Client: The target is a four helix bundle protein from Flavobacteriaceae. Its helical surface mixes greasy side chains with charges of both signs, so a partner has to cover the former without stranding the latter. How can a 90-residue minibinder manage that?

Target sequence: MTSAELEYRLIDFAVGCIKLTKTVVKSFAAEHMSGQLIRSSTSSALNYSESIGASSYRDYINKMQICLKELRESKTNLIIQSKSDFYEDNKATEYLIEEANELVKIFSKSIATSKQNNKKI

Starting binder: DDEKVERARSWLDIIKEALDKLFDAFVYRDDEDDSDRVEELARAILALIRYVLAYFRDNNDDDDDEIKSIMRALRIAEKLVEVILELLRQ

Predicted structure:
Amino acid sequence: MTSAELEYRLIDFAVGCIKLTKTVVKSFAAEHMSGQLIRSSTSSALNYSESIGASSYRDYINKMQICLKELRESKTNLIIQSKSDFYEDNKATEYLIEEANELVKIFSKSIATSKQNNKKI
Amino acid sequence: DDEKVERARSWLDIIKEALDKLFDAFVYRDDEDDSDRVEELARAILALIRYVLAYFRDNNDDDDDEIKSIMRALRIAEKLVEVILELLRQ
């Protein structure tokens, strides 16, 4: 998977999260968690885009670790929302949980590989 | 050049903060007046993003990779604001 393809997936994930909030129940808890979800999911895409032009290995890893942190927060947020009955239909939420899980795996592996390659230098 | 990169990062940070406020306003909107206010905020942010993109397009003669990646992030921000505007019309 190219960096452009991964960036596209992150954007699609963030857009999916934004679209999800159109149907969230009107309660303080649901609205608060939806705001946090949009923030974390969009932050992952923005930080990944910045990592492409990172000025150093350390800057690259820092931005990639931020992406991973935001994706984990998004995944946990979506799971809590799914279990809290914030939506009449959980189909979109379940799809986004699956995608968040896949993205977490991709970033975890990419960071570990980059660290291992840096040690061999 | 480091001054240019710092200015670009500062603009990106300002726009990220504005996006967070837009996302909160979008989620907490309740009526048509709220939707109109969210649209006004979204269009203001969109105009700012486009101004910053045009500024660095015209002023990145060195073709700096860090500025280019910040501009990529700004284009993502632009897309996200456009999605909000589209959803408000539905």

Consultant: Every structure and effect here comes from a computer model's assessment of the interface, not from measurement. The binder initially rests its first and third helices against the target. Binder F23, I76, L80, V83 and L87 supply nonpolar contacts, while salt bridges join binder R9 and K16 to target E50, binder D24 to target R39, and binder R72 to target E7. We compare each variant with the parent sequence, meaning the best design so far.

Client: Do the mutations R9->Q, D20->S, F26->W and V27->Y together reduce the binder's predicted affinity?

Consultant: Yes, predicted affinity drops sharply. In the parent, R9 pairs with target E50, D20 lies against target R39, F26 grazes target I18 and T21, and V27 rests on target E31 and S34. The variant has no reliable docked structure. Losing a salt bridge or crowding in larger rings could be responsible, but the four mutations cannot be separated.

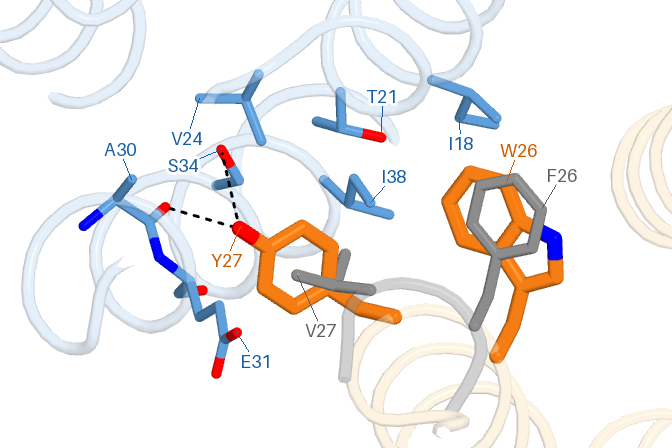
V27->Y and F26->W near target I18, T21, E31 and S34, with old side chains gray, new ones orange and target residues blue. Only one of the repeated predictions is pictured each time, with dashes for its possible hydrogen bonds; some don't hold up in repeat predictions, and the text doesn't count them.

Client: Can the L87->R variant out-bind the parent in the model?

Consultant: No, it is predicted to fall short. Leucine, late in helix 3, covers target I18, K19 and K22. Arginine keeps only K19, adding a hydrogen bond to its backbone, and binder R29 and Q90 lose their hydrogen bonds to the target. A positive charge probably sits poorly beside two lysines.

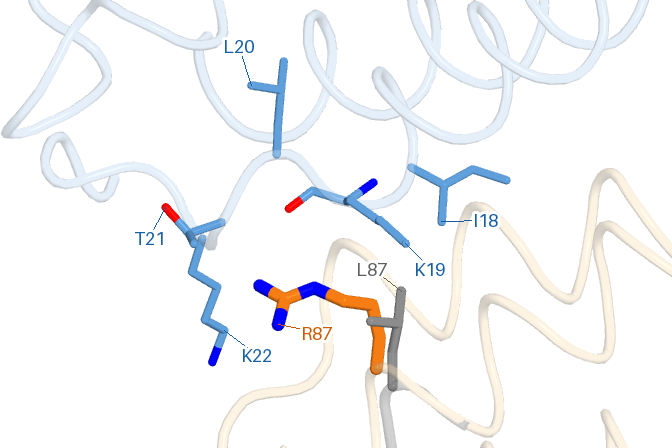
L87->R with target I18, K19 and K22.

Client: Does predicted binding rise after Y28->H?

Consultant: No, it stays about flat. Histidine still leans on target E31 but loses the tyrosine's hydrogen bond to the target H32 backbone. Binder D20 and D24 also let go of target R39, so these contacts seem dispensable. The parent stays.

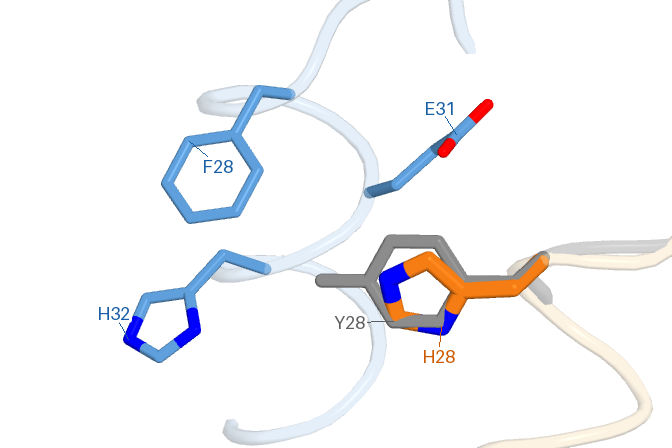
Y28->H with target F28, E31 and H32.

Client: What is the impact of L80->V on binding strength?

Consultant: Predicted binding strength increases. Leucine in helix 3 meets target T42, whereas the shorter valine meets target I18. Across on helix 1, F23 gains target R39, Y28 gains target F28, and V27 trades target E31 for G35. The smaller side chain may let both helices settle more snugly. This variant becomes the parent.

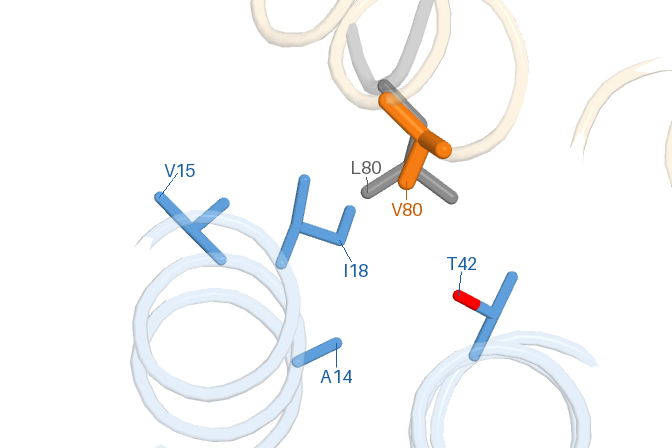
L80->V with target V15, I18 and T42.

Client: What do you predict for target engagement with D20->A, D24->M, R75->E and L87->E?

Consultant: Probably stronger engagement. Alanine gives up the salt bridge that D20 makes to target R39 in this parent. D24 hardly reaches R39, while methionine lies across target H32 and G35. Position 75 has no lasting contact either way. E87 leaves target I18, keeps K19, and forms a salt bridge and a backbone hydrogen bond with target K22. Binder F26 now packs against target I18 and I38, though V80 loses I18.

An acid beside the lysines makes sense, especially given the arginine result, but the credit belongs to the group. All four mutations carry forward.

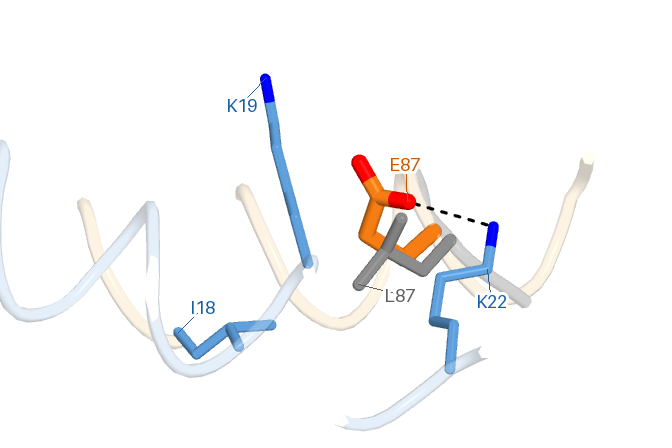
L87->E with target I18, K19 and K22.

Client: What consequence does L46->V in the binder have?

Consultant: Essentially none; predicted binding is unchanged. This position is in helix 2, and neither side chain holds a contact with the target. The parent keeps leucine.

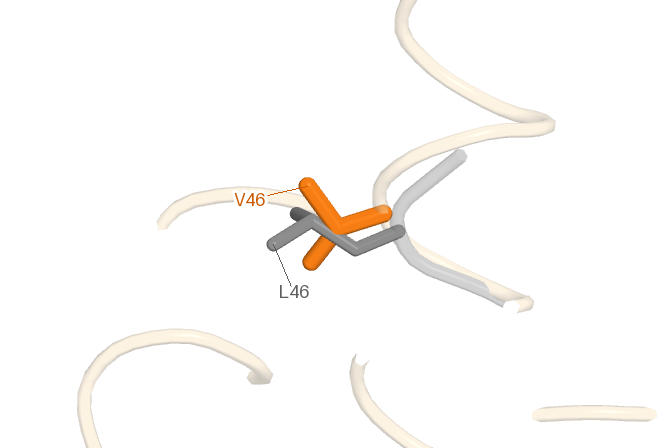
Binder L46->V, with no target residue close enough to draw.

Client: Do K16->R, F26->L, R29->H and R72->L reduce affinity?

Consultant: Yes, modelled affinity falls steeply. In the parent, K16 lies on target L46 and pairs with E50, F26 covers target I18 and I38, the R29 backbone bonds to target K26, and R72 pairs with target E7. Leucine cannot replace that last salt bridge and offers less surface than phenylalanine, but without a trustworthy model of this complex the cause remains open.

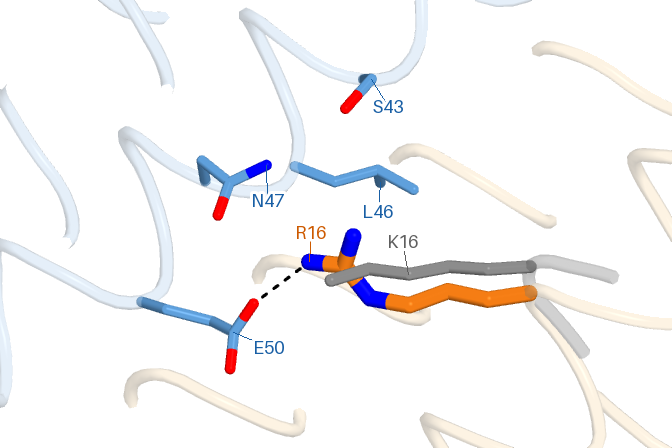
K16->R with target S43, L46, N47 and E50.

Client: Can a variant with V27->H, E66->Y, I76->F and E87->Y out-bind the parent?

Consultant: No, it is predicted to fall far short, and it finds no convincing placement on the target. Rings replace V27, which nestles against target E31, S34 and G35, and I76, which fits among target E7, I11, A45 and L46. Crowding is plausible, and tyrosine at 87 cannot form the salt bridge to target K22. Removing E66's charge near target D59 evidently does not compensate.

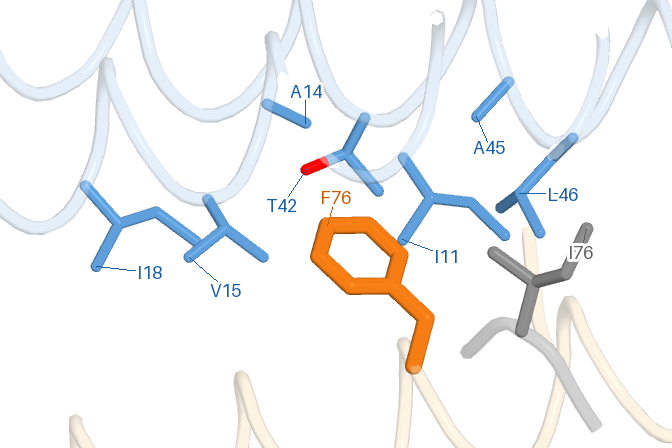
I76->F with target I11, A45 and L46.

Client: Does binding rise after K79->Y?

Consultant: Yes, it rises in the prediction. Lysine in helix 3 only brushes target I11, while tyrosine packs against it. The broad ring probably covers this nonpolar side chain better than a flexible, charged one can. Y79 joins the parent sequence.

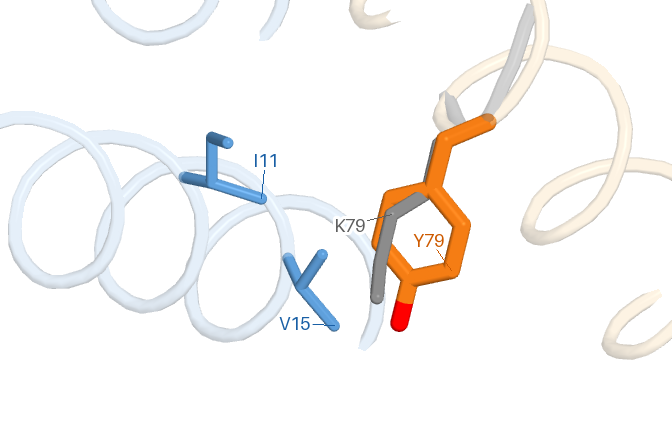
K79->Y with target I11 and V15.

Client: How does I84->A affect binding strength?

Consultant: Computed binding strength decreases. Isoleucine in helix 3 reaches target I18, and alanine makes no lasting contact. With no other contact changing, the lost hydrophobic packing is the likely cause. I84 stays.

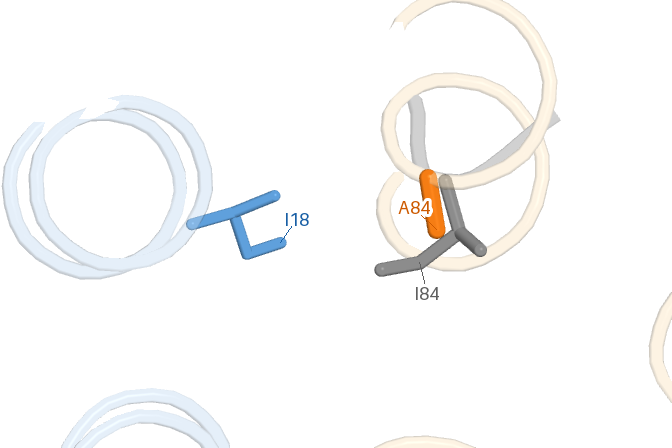
I84->A with target I18.

Client: What should M24->I, R72->Y, A73->L and I76->T do to engagement?

Consultant: The model suggests weaker engagement. I24 keeps target G35 but loses H32. Y72 abandons the salt bridge with target E7 for S49, I52 and G53. L73 adds target E50 but loses alanine's backbone bond to S49, while T76 leaves target E7 and bonds to S49 instead. Binder L12 and K16 both lose target E50, and K16 also leaves L46. The new contacts apparently do not repay the broken charge pairs.

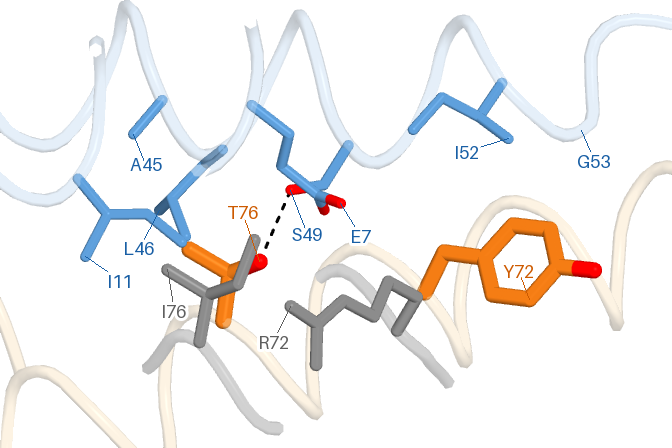
I76->T and R72->Y with target E7, I11, L46, S49, I52 and G53.

Client: What follows for binding from L12->F, D30->S, E66->D and E87->D?

Consultant: Predicted binding becomes weaker. F12 adds target L46 to leucine's contact with E50, while binder K16 loses both, perhaps displaced by the ring. S30 loses a faint touch on target K26, and D66 still puts a negative charge near target D59. D87 forms salt bridges with both target K19 and K22, but lacks glutamate's backbone bond and its packing on K19. Extra salt bridges at one spot do not guarantee a better design.

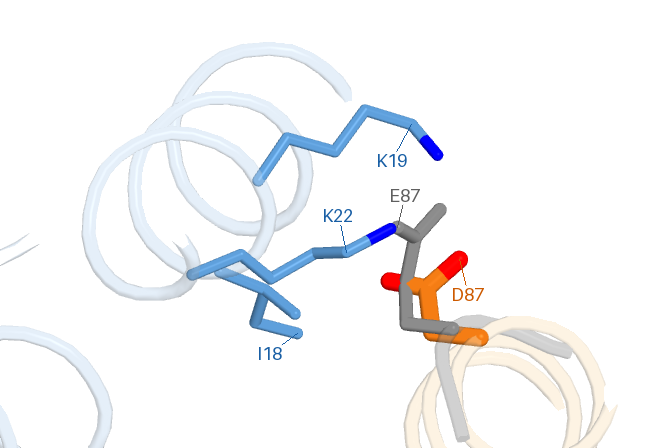
E87->D with target I18, K19 and K22.

Client: Does Y28->T reduce affinity?

Consultant: No, predicted affinity seems steady. Tyrosine spans target F28, E31 and H32, whereas threonine keeps E31 and gains a backbone hydrogen bond to target K26. As with histidine, the tyrosine ring looks optional, though the parent retains it.

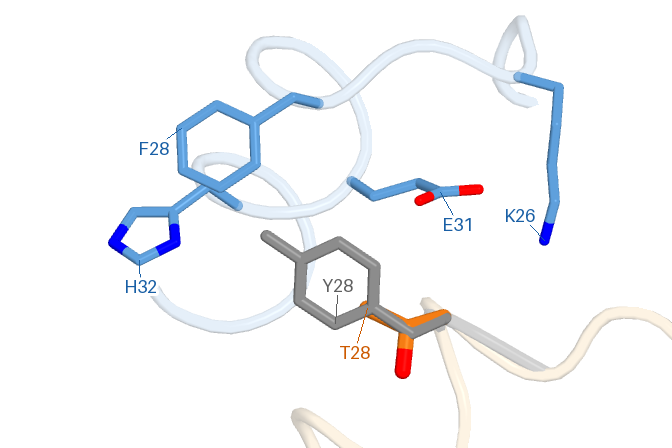
Y28->T with target K26, F28, E31 and H32.

Client: Can the L85->I variant out-bind the parent?

Consultant: No, the prediction is a tie. Although position 85 follows I84 in helix 3, neither leucine nor isoleucine engages the target there. One step along a helix turns a side chain about a hundred degrees.

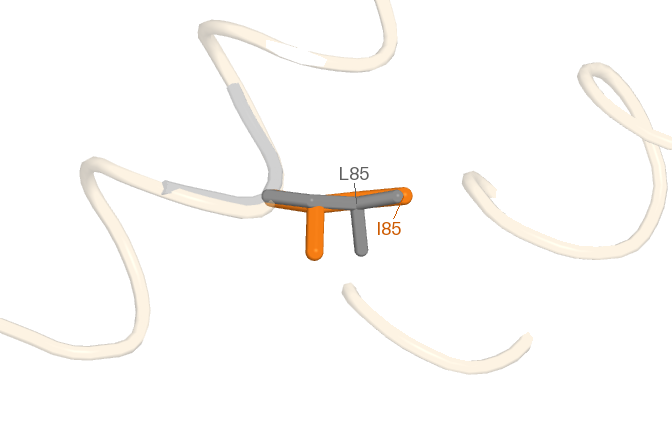
L85->I, with no target residue near enough to show.

Client: Does binding rise after V52->I?

Consultant: No, it stays flat in the model. This helix 2 position has no stable target contact, and an extra carbon does not create one.

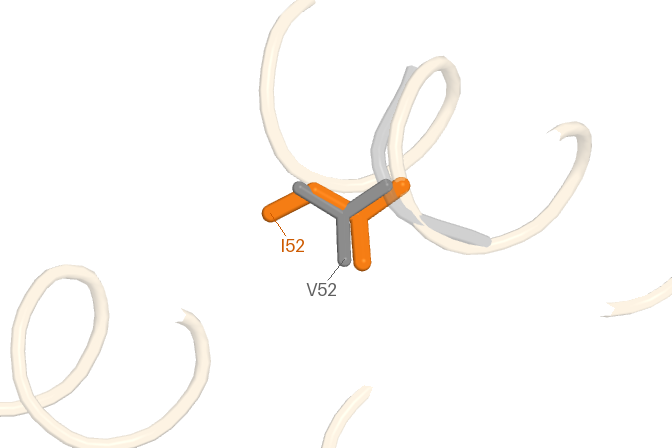
Binder V52->I, with no target residue within drawing range.

Client: What impact does D30->N have on binding strength?

Consultant: Predicted strength is essentially unaffected. Both side chains merely skim target K26 from a binder loop, so the negative charge seems to contribute little despite the nearby lysine.

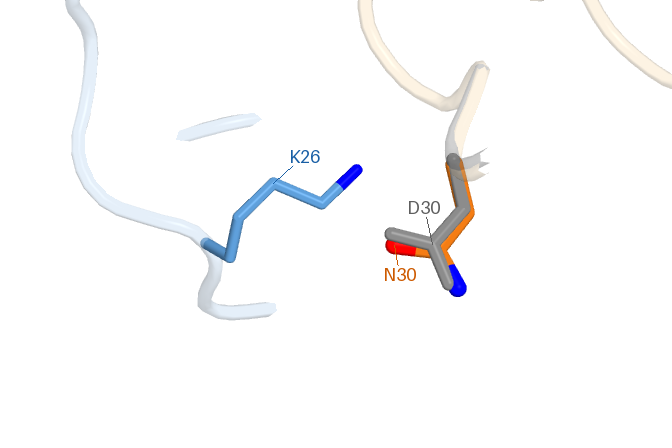
D30->N with target K26.

Client: What do you expect of V38->A for engagement?

Consultant: Probably no change in predicted engagement. Neither residue contacts the target from this spot in helix 2. Binder A20 slips off target R39, at no evident cost. The parent is unchanged.

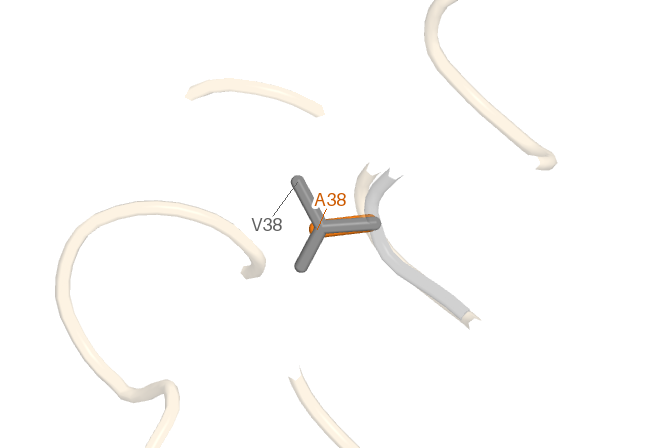
Binder V38->A, with no target residue close enough to appear.

Client: What consequence do F23->Y, R29->D, I76->L and Y79->I have?

Consultant: Binding is predicted to become weaker. Y23 keeps target I38, R39 and T42 and adds a hydrogen bond to T42, and D29 preserves the backbone bond to target K26. However, L76 loses target I11 and L46, touching E7 and A45, and I79 hardly reaches I11. Binder Y28 also loses target F28 and H32. Uncovering I11 is a reasonable suspect, given the earlier gain from Y79, though no mutation is isolated here.

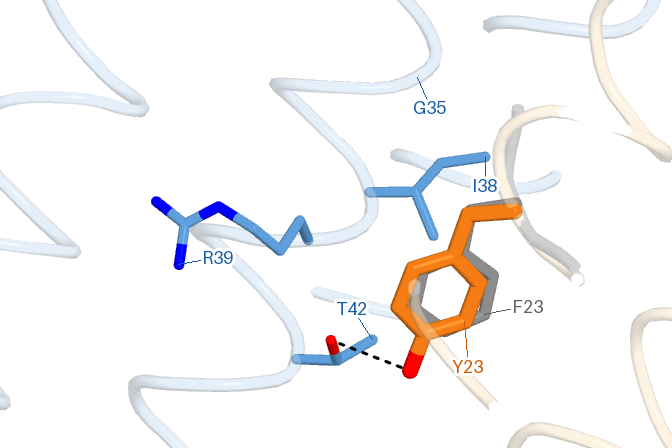
F23->Y with target G35, I38, R39 and T42.

Client: Do L19->E, F26->S, E66->D and Q90->T reduce affinity?

Consultant: Yes, computed affinity decreases greatly. Serine loses phenylalanine's packing on target I18 and I38, retaining only a faint touch on I38. E19, like leucine, scarcely meets the target, but it puts a charge near target L46 and might disturb the binder's own packing. D66 grazes target G53 and S55, and T90 gains a hydrogen bond to target K22. The lost nonpolar surface plausibly outweighs that gain.

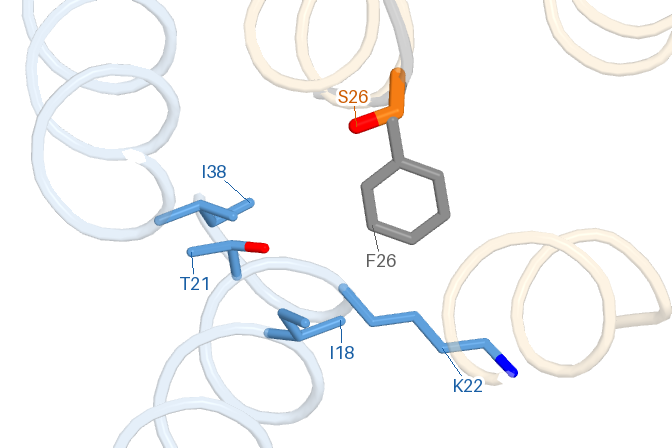
F26->S with target I18, T21, K22 and I38.

Client: Which design is best overall?

Consultant: The parent carrying D20->A, D24->M, R75->E, K79->Y, L80->V and L87->E. It is predicted to bind far better than the starting design, with a confidently modelled interface.

Final sequence: DDEKVERARSWLDIIKEALAKLFMAFVYRDDEDDSDRVEELARAILALIRYVLAYFRDNNDDDDDEIKSIMRALEIAEYVVEVILEELRQ

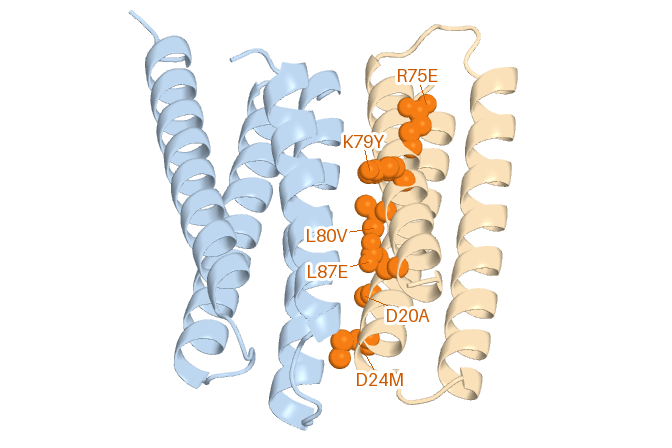
The whole final complex, with the target pale blue, the binder pale orange and side chains that differ from the start as orange spheres.

Client: So what does this target want from a binder?

Consultant: The predictions favor well-fitted nonpolar side chains over target I11, V15, I18, I38, T42 and L46. Single mutations give the clearest evidence: tyrosine at binder position 79 against target I11, compact valine at 80, modelled on target T42 in the final design, and isoleucine at 84 to reach target I18. Binder F23, F26, V27, I76 and V83 complete that surface, with M24 over target H32 and G35. Every variant altering F26, V27 or I76 fares worse, although always with other mutations present.

Around that surface, the predictions favor complementary charges: binder K16 against target E50, R72 against target E7, and E87 against target K22. They argue against arginine at 87 or alanine at 84 and, more tentatively, against rings at 27 and 76 or breaking those charge pairs. Binder positions 28, 30, 38, 46, 52 and 85 tolerate the substitutions tried, with no predicted gain.